The target is a putative addiction module antidote protein from Alphaproteobacteria, and the sequence shown may be only one domain of it: MTIELTRFDAATYLTQPEDQAQLLAAAVESGDPHIVAKAIGIVARAHGMTELARETGMKRQQLYRALGPDGNPTLETMLKVLPALGLRMRIEAAA
The binder is a nanobody, a single antibody domain, and the starting design was: QVQLQESGGGLVQPGGSLRLSCAASGTTIRLPLMGWYRQAPGKERELVASITFNGRTNYAESVEGRFTISRDNVKNTLYLQMNSLKPEDTAMYYCRDLLTGSWGQGTQVTVSS

Modelled complex:
Amino acid sequence: MTIELTRFDAATYLTQPEDQAQLLAAAVESGDPHIVAKAIGIVARAHGMTELARETGMKRQQLYRALGPDGNPTLETMLKVLPALGLRMRIEAAA
Amino acid sequence: QVQLQESGGGLVQPGGSLRLSCAASGTTIRLPLMGWYRQAPGKERELVASITFNGRTNYAESVEGRFTISRDNVKNTLYLQMNSLKPEDTAMYYCRDLLTGSWGQGTQVTVSS
């Protein structure tokens, strides 16, 4: 929790899959892995961290650490978490 | 890195209207969740309205029905239409990219006789 955001959680406003997909696309476009981790964390909180932990077989503490603002999730974490959130990762050739 | 610049503030009489704009610049960015905040003297910043890239909006109860948030995804511009303004709407208004946490510099709105 930061001092600036004590009463705001983006997860409250990003519950629809279409909005979540745009969030993740924006995060990836930023090129910053910490923004990517933050974005996945927002979607994970909207989904439910306890449910996500159960579905992926990961401990909640692992998820909070990996998906926090300073997180750097492993490829294995990404491959487990995204499908559980109803998301799919695709690789496209750059323009 | 997104850069945000607000405009459109000013002095207006009670019952009047103002339209704030926030120009966003940076790389080819999608702004997945944008918001307008305000900060009155001696108070904390509060979220007034938010809008997703796809146009889904949320409003604080204090402004529901009077304020309308909108966006132009081609121009990368966020708007706040403020109608039926009251003295209690007097504040510095900021736009914010709610993913990255970036703030604009703010634009002053003063509602006074």

Residues are numbered sequentially along each chain as shown, not by an antibody scheme. The structures and the outcomes below were all computed, with binding effects judged from predicted complexes; nothing was measured.

The site lies mostly on the target's helices and has two characters. One part is apolar, with F8, A10, Y13, L23, A26, A27, I35 and A39 offering greasy surface, and L14 adding more from a loop. The other is polar and largely acidic, with E18, D19, Q22 and E29. R7 and K38 add positive charge.

In the starting model, the binder's first loop (CDR1) placed R30 by the target's Q22 and E29, with P32 and L33 on apolar surface. The second loop (CDR2) faced the acidic side: T52 and N54 hydrogen-bonded to D19, R56 formed a salt bridge with it, and F53 lay on Q22. In the third loop (CDR3), L98 met F8 and L99 reached L23, A26, A27, I35 and A39. From the framework, E44 paired with the target's R7, while L47 rested on F8 and Y13.

The first design carried the change L98F. The old leucine, in CDR3, lay against the target's F8. The new design was predicted to bind better and became the best design so far. F98 kept the contact with F8, and its backbone gained a hydrogen bond to the target's K38. A likely reason is that an aromatic ring offers F8 more apolar surface than leucine does.

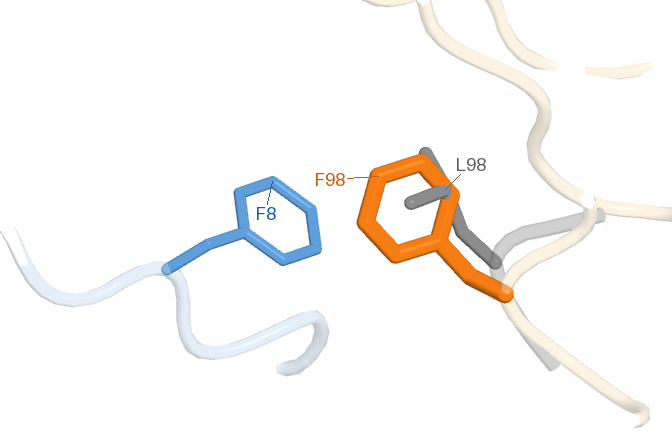
Close-up of L98F, with the old side chain in gray, the new one in orange and the target's F8 in blue. The close-ups each come from a single predicted structure, whose polar contacts are dashed; only those that persist from model to model count as bonds in the text.

Next came N54S in CDR2, where N54 hydrogen-bonded to the target's D19. Computed binding went down, so the L98F design stayed the best so far. S54 still hydrogen-bonded to D19, through both side chain and backbone, so the local contacts don't explain the drop. Elsewhere, binder R30 lost its salt bridge with the target's E29, which may have contributed.

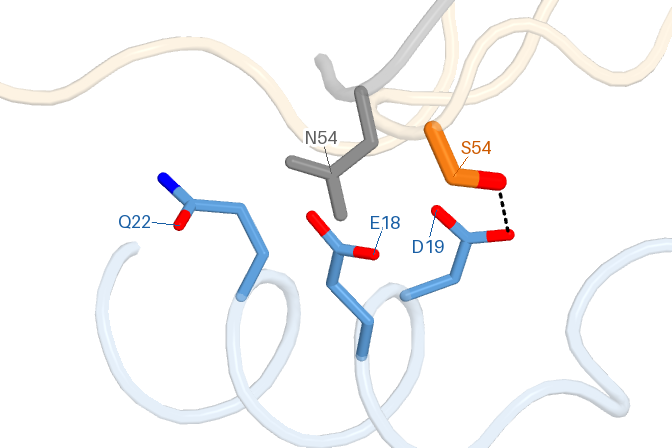
Close-up of N54S beside the target's E18, D19 and Q22.

The third design returned to position 98 with F98T. The phenylalanine had been touching the target's F8 while its backbone bonded to K38. This design ranked worse in the predictions and was not carried forward. T98 kept the backbone bond but lost the contact with F8, probably because threonine is small and partly polar.

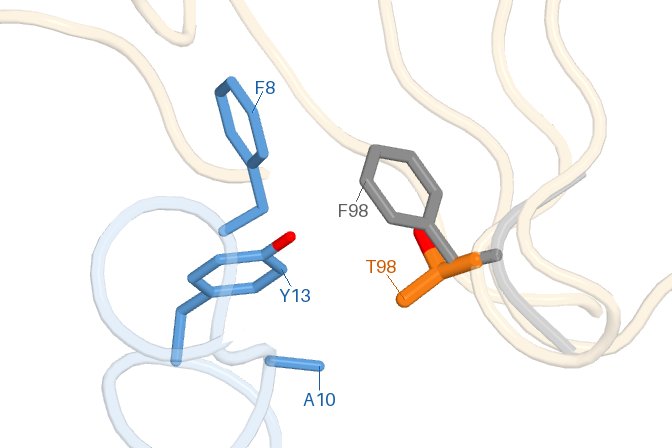
Close-up of F98T near the target's F8, A10 and Y13.

F53N was the next change. F53 sits in CDR2, where its ring lay over the target's Q22. The change was predicted to be severely damaging, and the best design so far was kept. N53 only grazed Q22, and two neighbors lost contacts as well: T52 its hydrogen bond to D19, and R56 a salt bridge with E18. The small, polar asparagine probably could not replace the ring's broad surface.

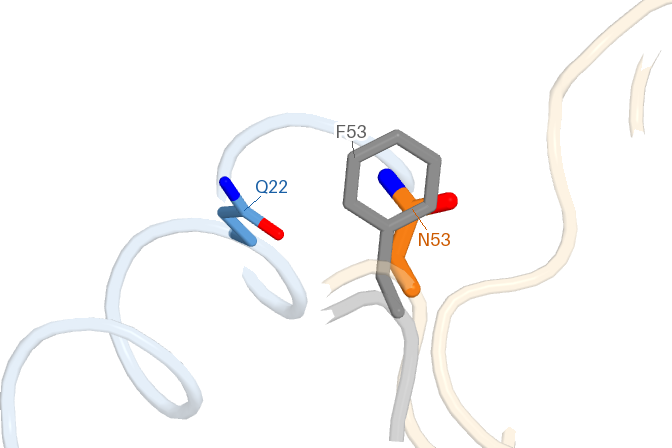
Close-up of F53N beside the target's Q22.

In CDR1, P32 rested on the target's L23 and A26, and the next design made it P32G. Computed binding went down, leaving the best design so far in place. G32 made only slight contact with L23. Glycine has no side chain, so it presumably left this apolar patch less well covered.

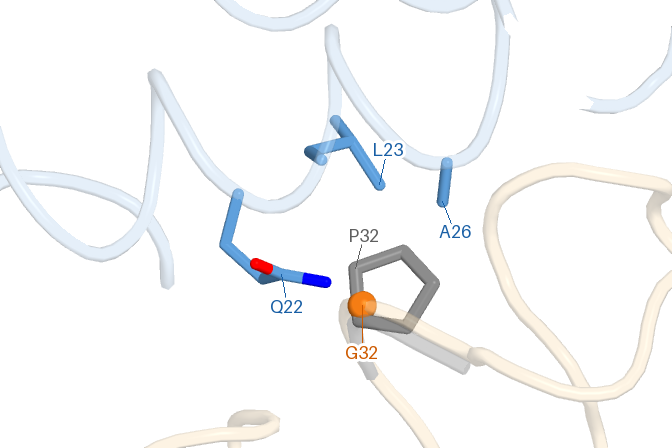
Close-up of P32G beside the target's Q22, L23 and A26.

Then came L99T in CDR3. L99 was nestled among the target's A26, A27 and I35, with a backbone hydrogen bond to K38. This change was predicted to be very harmful, and it was dropped. The modelling found no reliable placement for the binder, so there are no new contacts to read. Threonine is smaller and more polar than leucine, which may suit this apolar pocket poorly.

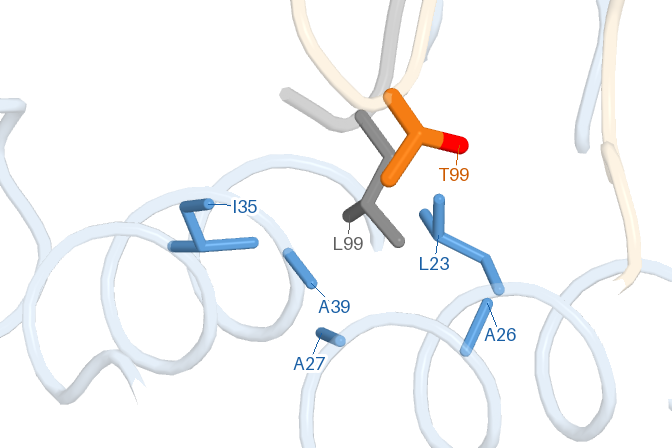
Close-up of L99T, with the target's L23, A26, A27, I35 and A39.

Two changes arrived together in the following design, I29M and L99F. I29, in CDR1, touched the target's A26, E29 and S30; L99 had the contacts just described. The pair was predicted to bind better and became the best design so far. The binder settled into a shifted position. M29 reached the target's M1 as well as A26 and S30, while F99 lay on I3, L23, A26 and A27, its backbone now bonded to E4 instead of K38. Both new side chains are apolar and long or broad, which may suit this surface, but the gain can't be assigned to either one.

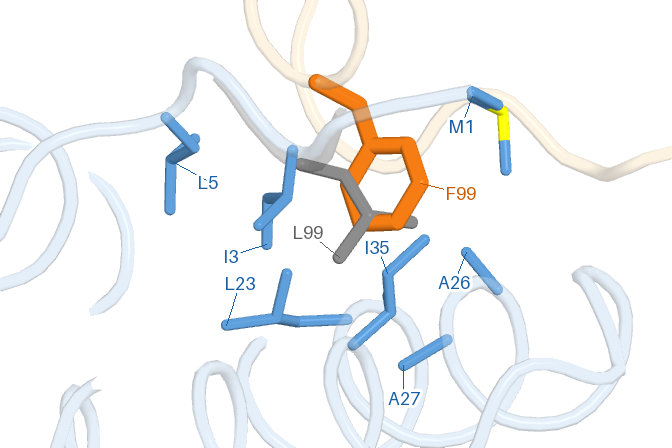
Close-up of L99F, with the target's M1, I3, L5, L23, A26, A27 and I35.

F53Y came next, again where the phenylalanine covered the target's Q22. It was predicted to be tolerated, with computed binding about the same, so the best design so far did not change. Y53 still lay on Q22, even though the binder's placement shifted. Tyrosine keeps the aromatic ring, which is probably why little was lost.

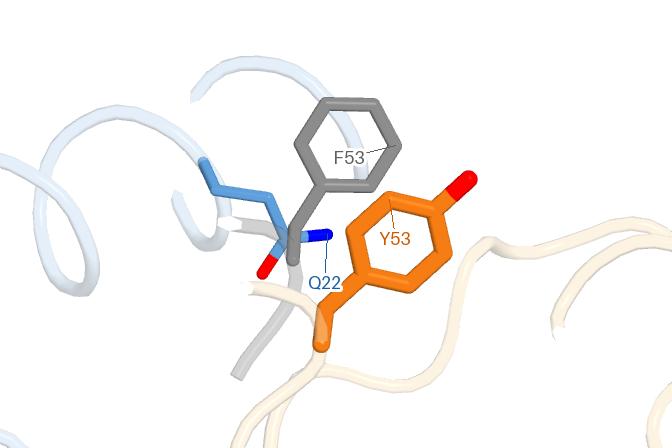
Close-up of F53Y beside the target's Q22.

F53N was then tried again, this time on the newer background. F53 still covered Q22 before the change. The design ranked far worse in the predictions, as it had on the earlier background, and was set aside. N53 did keep some contact with Q22 here, so touching that residue isn't enough by itself; the lost aromatic surface remains the likeliest cause.

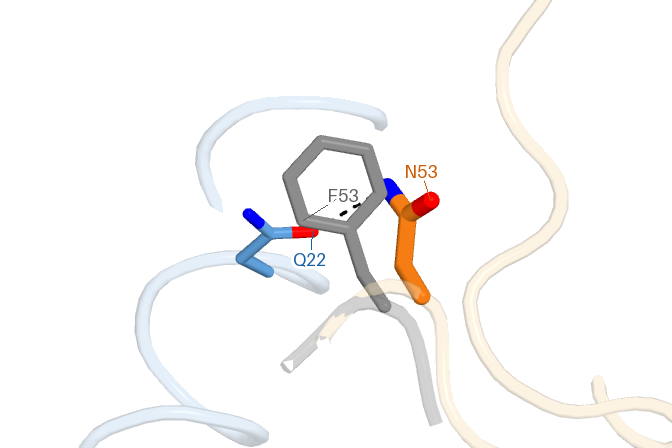
Close-up of F53N on the newer background, with the target's Q22.

The next design changed M29L, at the CDR1 position where methionine lay on the target's M1, A26 and S30. It was predicted to bind worse, and methionine stayed. L29 touched only S30, and binder R30 lost its side-chain hydrogen bond to Q22. Leucine is shorter than methionine, so it may simply reach less of the surface.

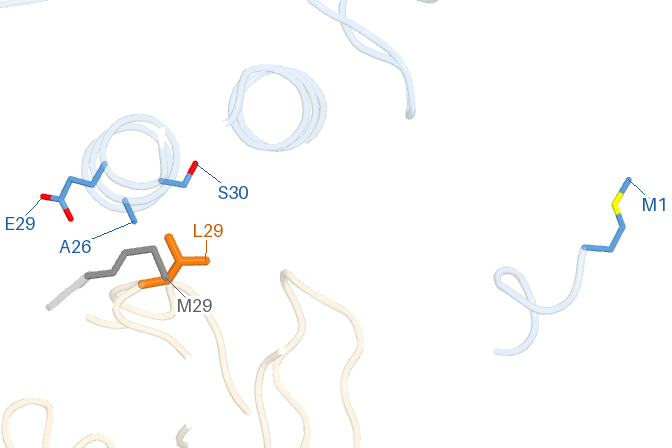
Close-up of M29L, with the target's M1, A26, E29 and S30.

L33, also in CDR1, pressed against the target's Y13 and L14, and the following change was L33N. Computed binding went down sharply, and the best design so far stood. Again no reliable placement emerged. A likely reason is that asparagine puts a polar group where the target offers apolar surface.

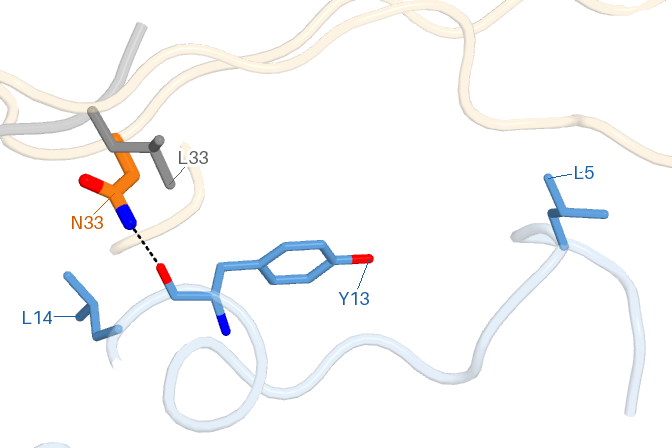
Close-up of L33N, with the target's L5, Y13 and L14.

The same leucine was next replaced by a large aromatic residue, L33Y. This too was predicted to be highly damaging and was not kept. Yet Y33 touched more of the target than leucine had, adding F8 and A10 to Y13 and L14. The contact list therefore doesn't explain the result; tyrosine's extra bulk may have disturbed the fit, since the binder shifted and M29 and R30 lost contacts.

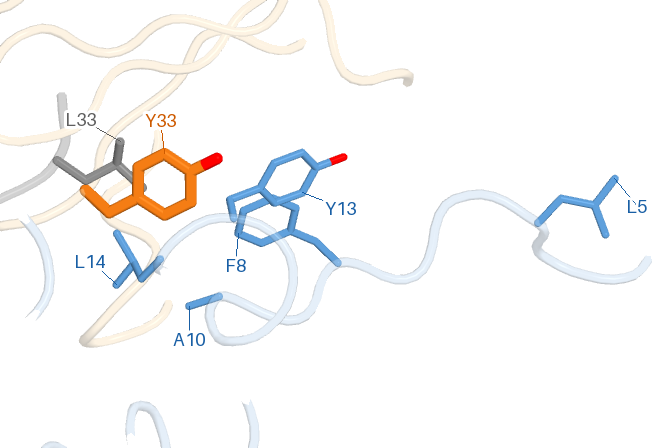
Close-up of L33Y, with the target's L5, F8, A10, Y13 and L14.

R30L took away a charge in CDR1. R30 had hydrogen-bonded to the target's Q22, formed a salt bridge with E29 and lain along A25 and A26. The design ranked far worse in the predictions, so arginine remained. L30 kept only the contact with A26. Leucine can cover an alanine but can't pair with a negative charge, which probably accounts for much of the loss.

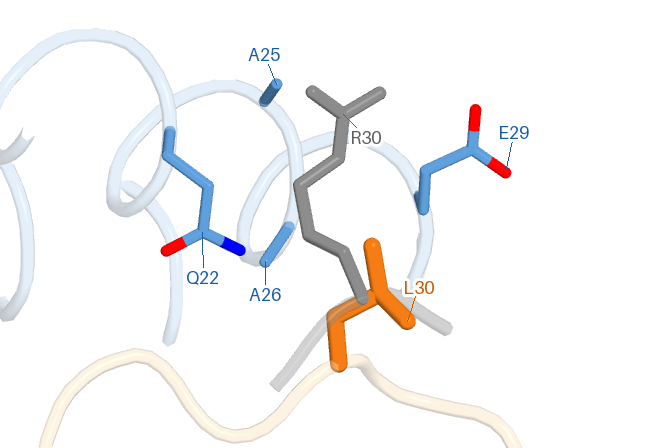
Close-up of R30L, with the target's Q22, A25, A26 and E29.

The next design combined R56L, in CDR2, with T100H, in CDR3. R56 lay on the target's Q16 and formed a salt bridge with D19, while T100 only brushed M1, T2 and E4. Together the changes were predicted to be very harmful, and neither was carried forward. L56 made only slight contacts and H100 none that lasted. Losing the positive charge beside D19 is a plausible cause, though the pair doesn't separate the two effects.

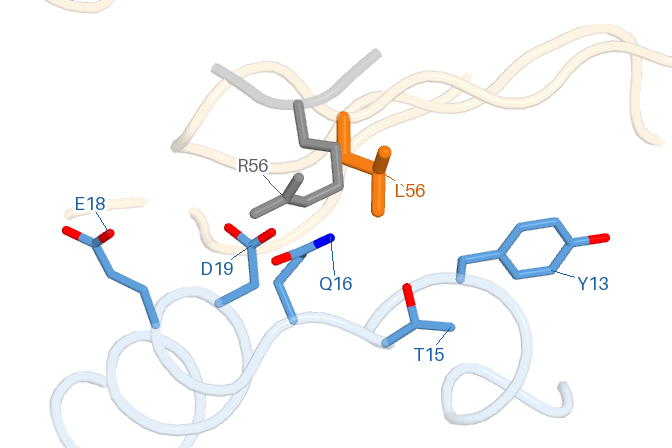
Close-up of R56L, with the target's Y13, T15, Q16, E18 and D19.

S50D put a negative charge at a CDR2 position where the serine just grazed the target's Y13. Computed binding went down, and the best design so far was unchanged. D50 touched Y13 as lightly as before, while the binder shifted and R30 lost its side-chain hydrogen bond to Q22. The new charge gained no partner on the target, which may be part of the reason.

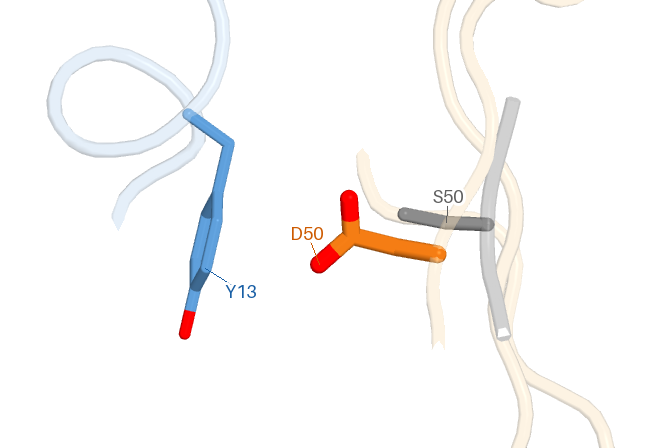
Close-up of S50D beside the target's Y13.

L33M was a gentler change at position 33, swapping one apolar side chain for another where leucine met Y13 and L14. It was predicted to bind worse, though not by the large margin of the asparagine and tyrosine versions, and leucine stayed. M33 touched the same two residues, so its own contacts don't explain the drop. The binder shifted, and both M29 and R30 lost contacts.

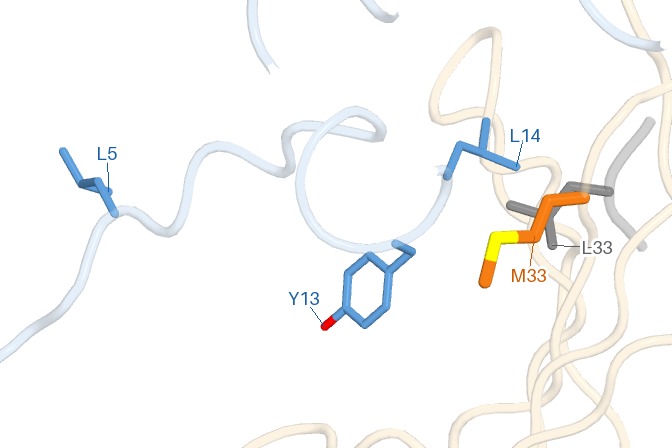
Close-up of L33M, with the target's L5, Y13 and L14.

S50A and R56Y were then made together in CDR2. S50 barely met the target's Y13; R56 covered Q16 and paired with D19. The double change was predicted to be strongly damaging and was dropped. A50 lay against Y13 and Y56 stayed on Q16, but the salt bridge was gone. Tyrosine carries no positive charge to offset D19, a likely factor, though the two changes were not tested apart.

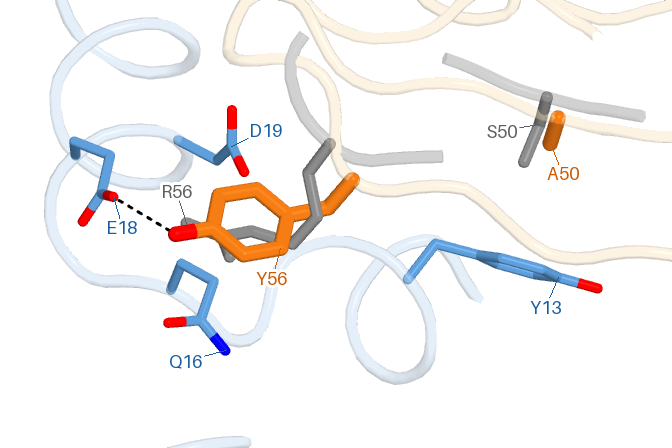
Close-up of S50A and R56Y, with the target's Y13, Q16, E18 and D19.

The next change, G101E, fell in CDR3, where the glycine had only a passing contact with the target's E4. It was predicted to be advantageous and became the best design so far. E101 itself made no lasting contact with the target, so the gain isn't explained by a new bond there. The binder did shift, and the side chain of framework residue Y37 gained a hydrogen bond to the backbone of the target's R7.

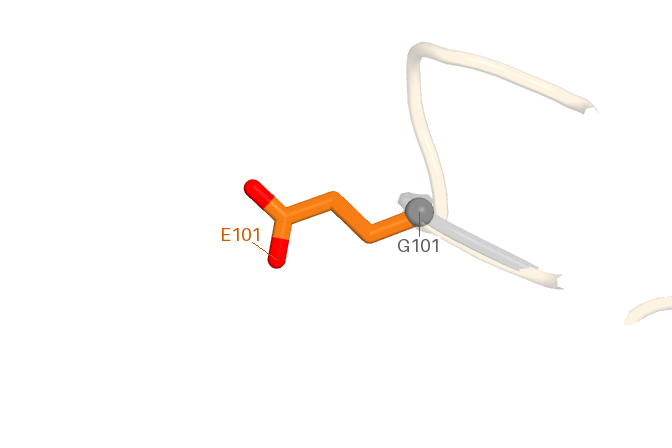
Close-up of G101E, with the old binder laid onto the new pose and no target residue close enough to be drawn.

The last design paired R56Q with F99Y. By now R56 formed salt bridges with both E18 and D19 and lay on Q16, while F99 was surrounded by L23, I35, K38, A39 and I42, with its backbone bonded to K38. Computed binding went down by a large margin, so the G101E design was kept. Q56 only skimmed Q16 and D19, and Y99 held on to just L23 and I35. The lost charge and the added polar hydroxyl are both plausible causes, and the pair can't tell them apart.

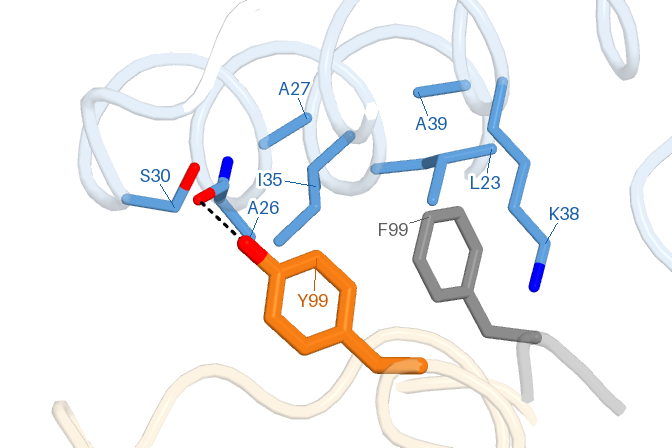
Close-up of F99Y, with the target's L23, A26, A27, S30, I35, K38 and A39.

The overall best was therefore the design carrying L98F, I29M, L99F and G101E, predicted to bind far better than the start: QVQLQESGGGLVQPGGSLRLSCAASGTTMRLPLMGWYRQAPGKERELVASITFNGRTNYAESVEGRFTISRDNVKNTLYLQMNSLKPEDTAMYYCRDFFTESWGQGTQVTVSS

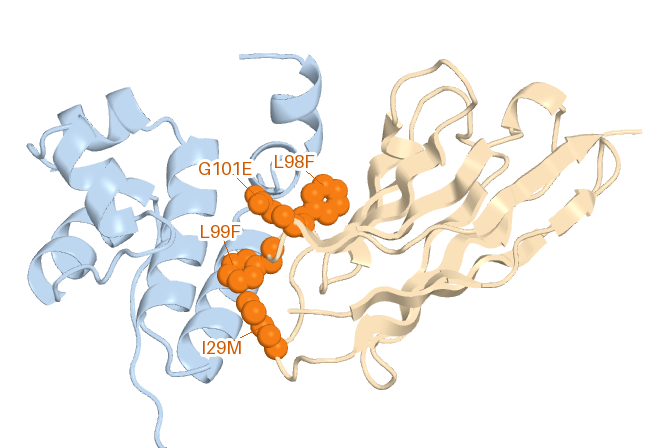
The whole final complex, with the target in pale blue, the binder in pale orange and the side chains that differ from the start as orange spheres.

What does this target want from a binder? On its apolar side, the predictions favor greasy side chains of the right shape. Position 98 did best with phenylalanine, against F8, A10 and Y13. Position 99 also seems to want a large apolar residue: threonine alone fared very badly, while the support for phenylalanine comes from paired changes. Position 33 favored leucine over asparagine, tyrosine and even methionine, so both polarity and shape appear to matter. Proline at 32 was preferred to glycine, and methionine at 29 to leucine.

On the polar side, the predictions favor positive charge facing the target's acidic residues. R30, near Q22 and E29, has direct support. R56, near E18 and D19, has weaker support, because every design that removed it changed something else too. Position 53 wants an aromatic ring over Q22, with phenylalanine and tyrosine about equal, and N54 was preferred to serine.

The things to avoid are small or polar replacements in the apolar patch, the loss of arginines facing acidic residues, and a negative charge at position 50. The framework contacts of Y37 and E44 with the target's R7 look useful, but neither residue was varied. G101E is a reminder that a predicted gain can come without any direct contact, and that a list of contacts doesn't always explain a result.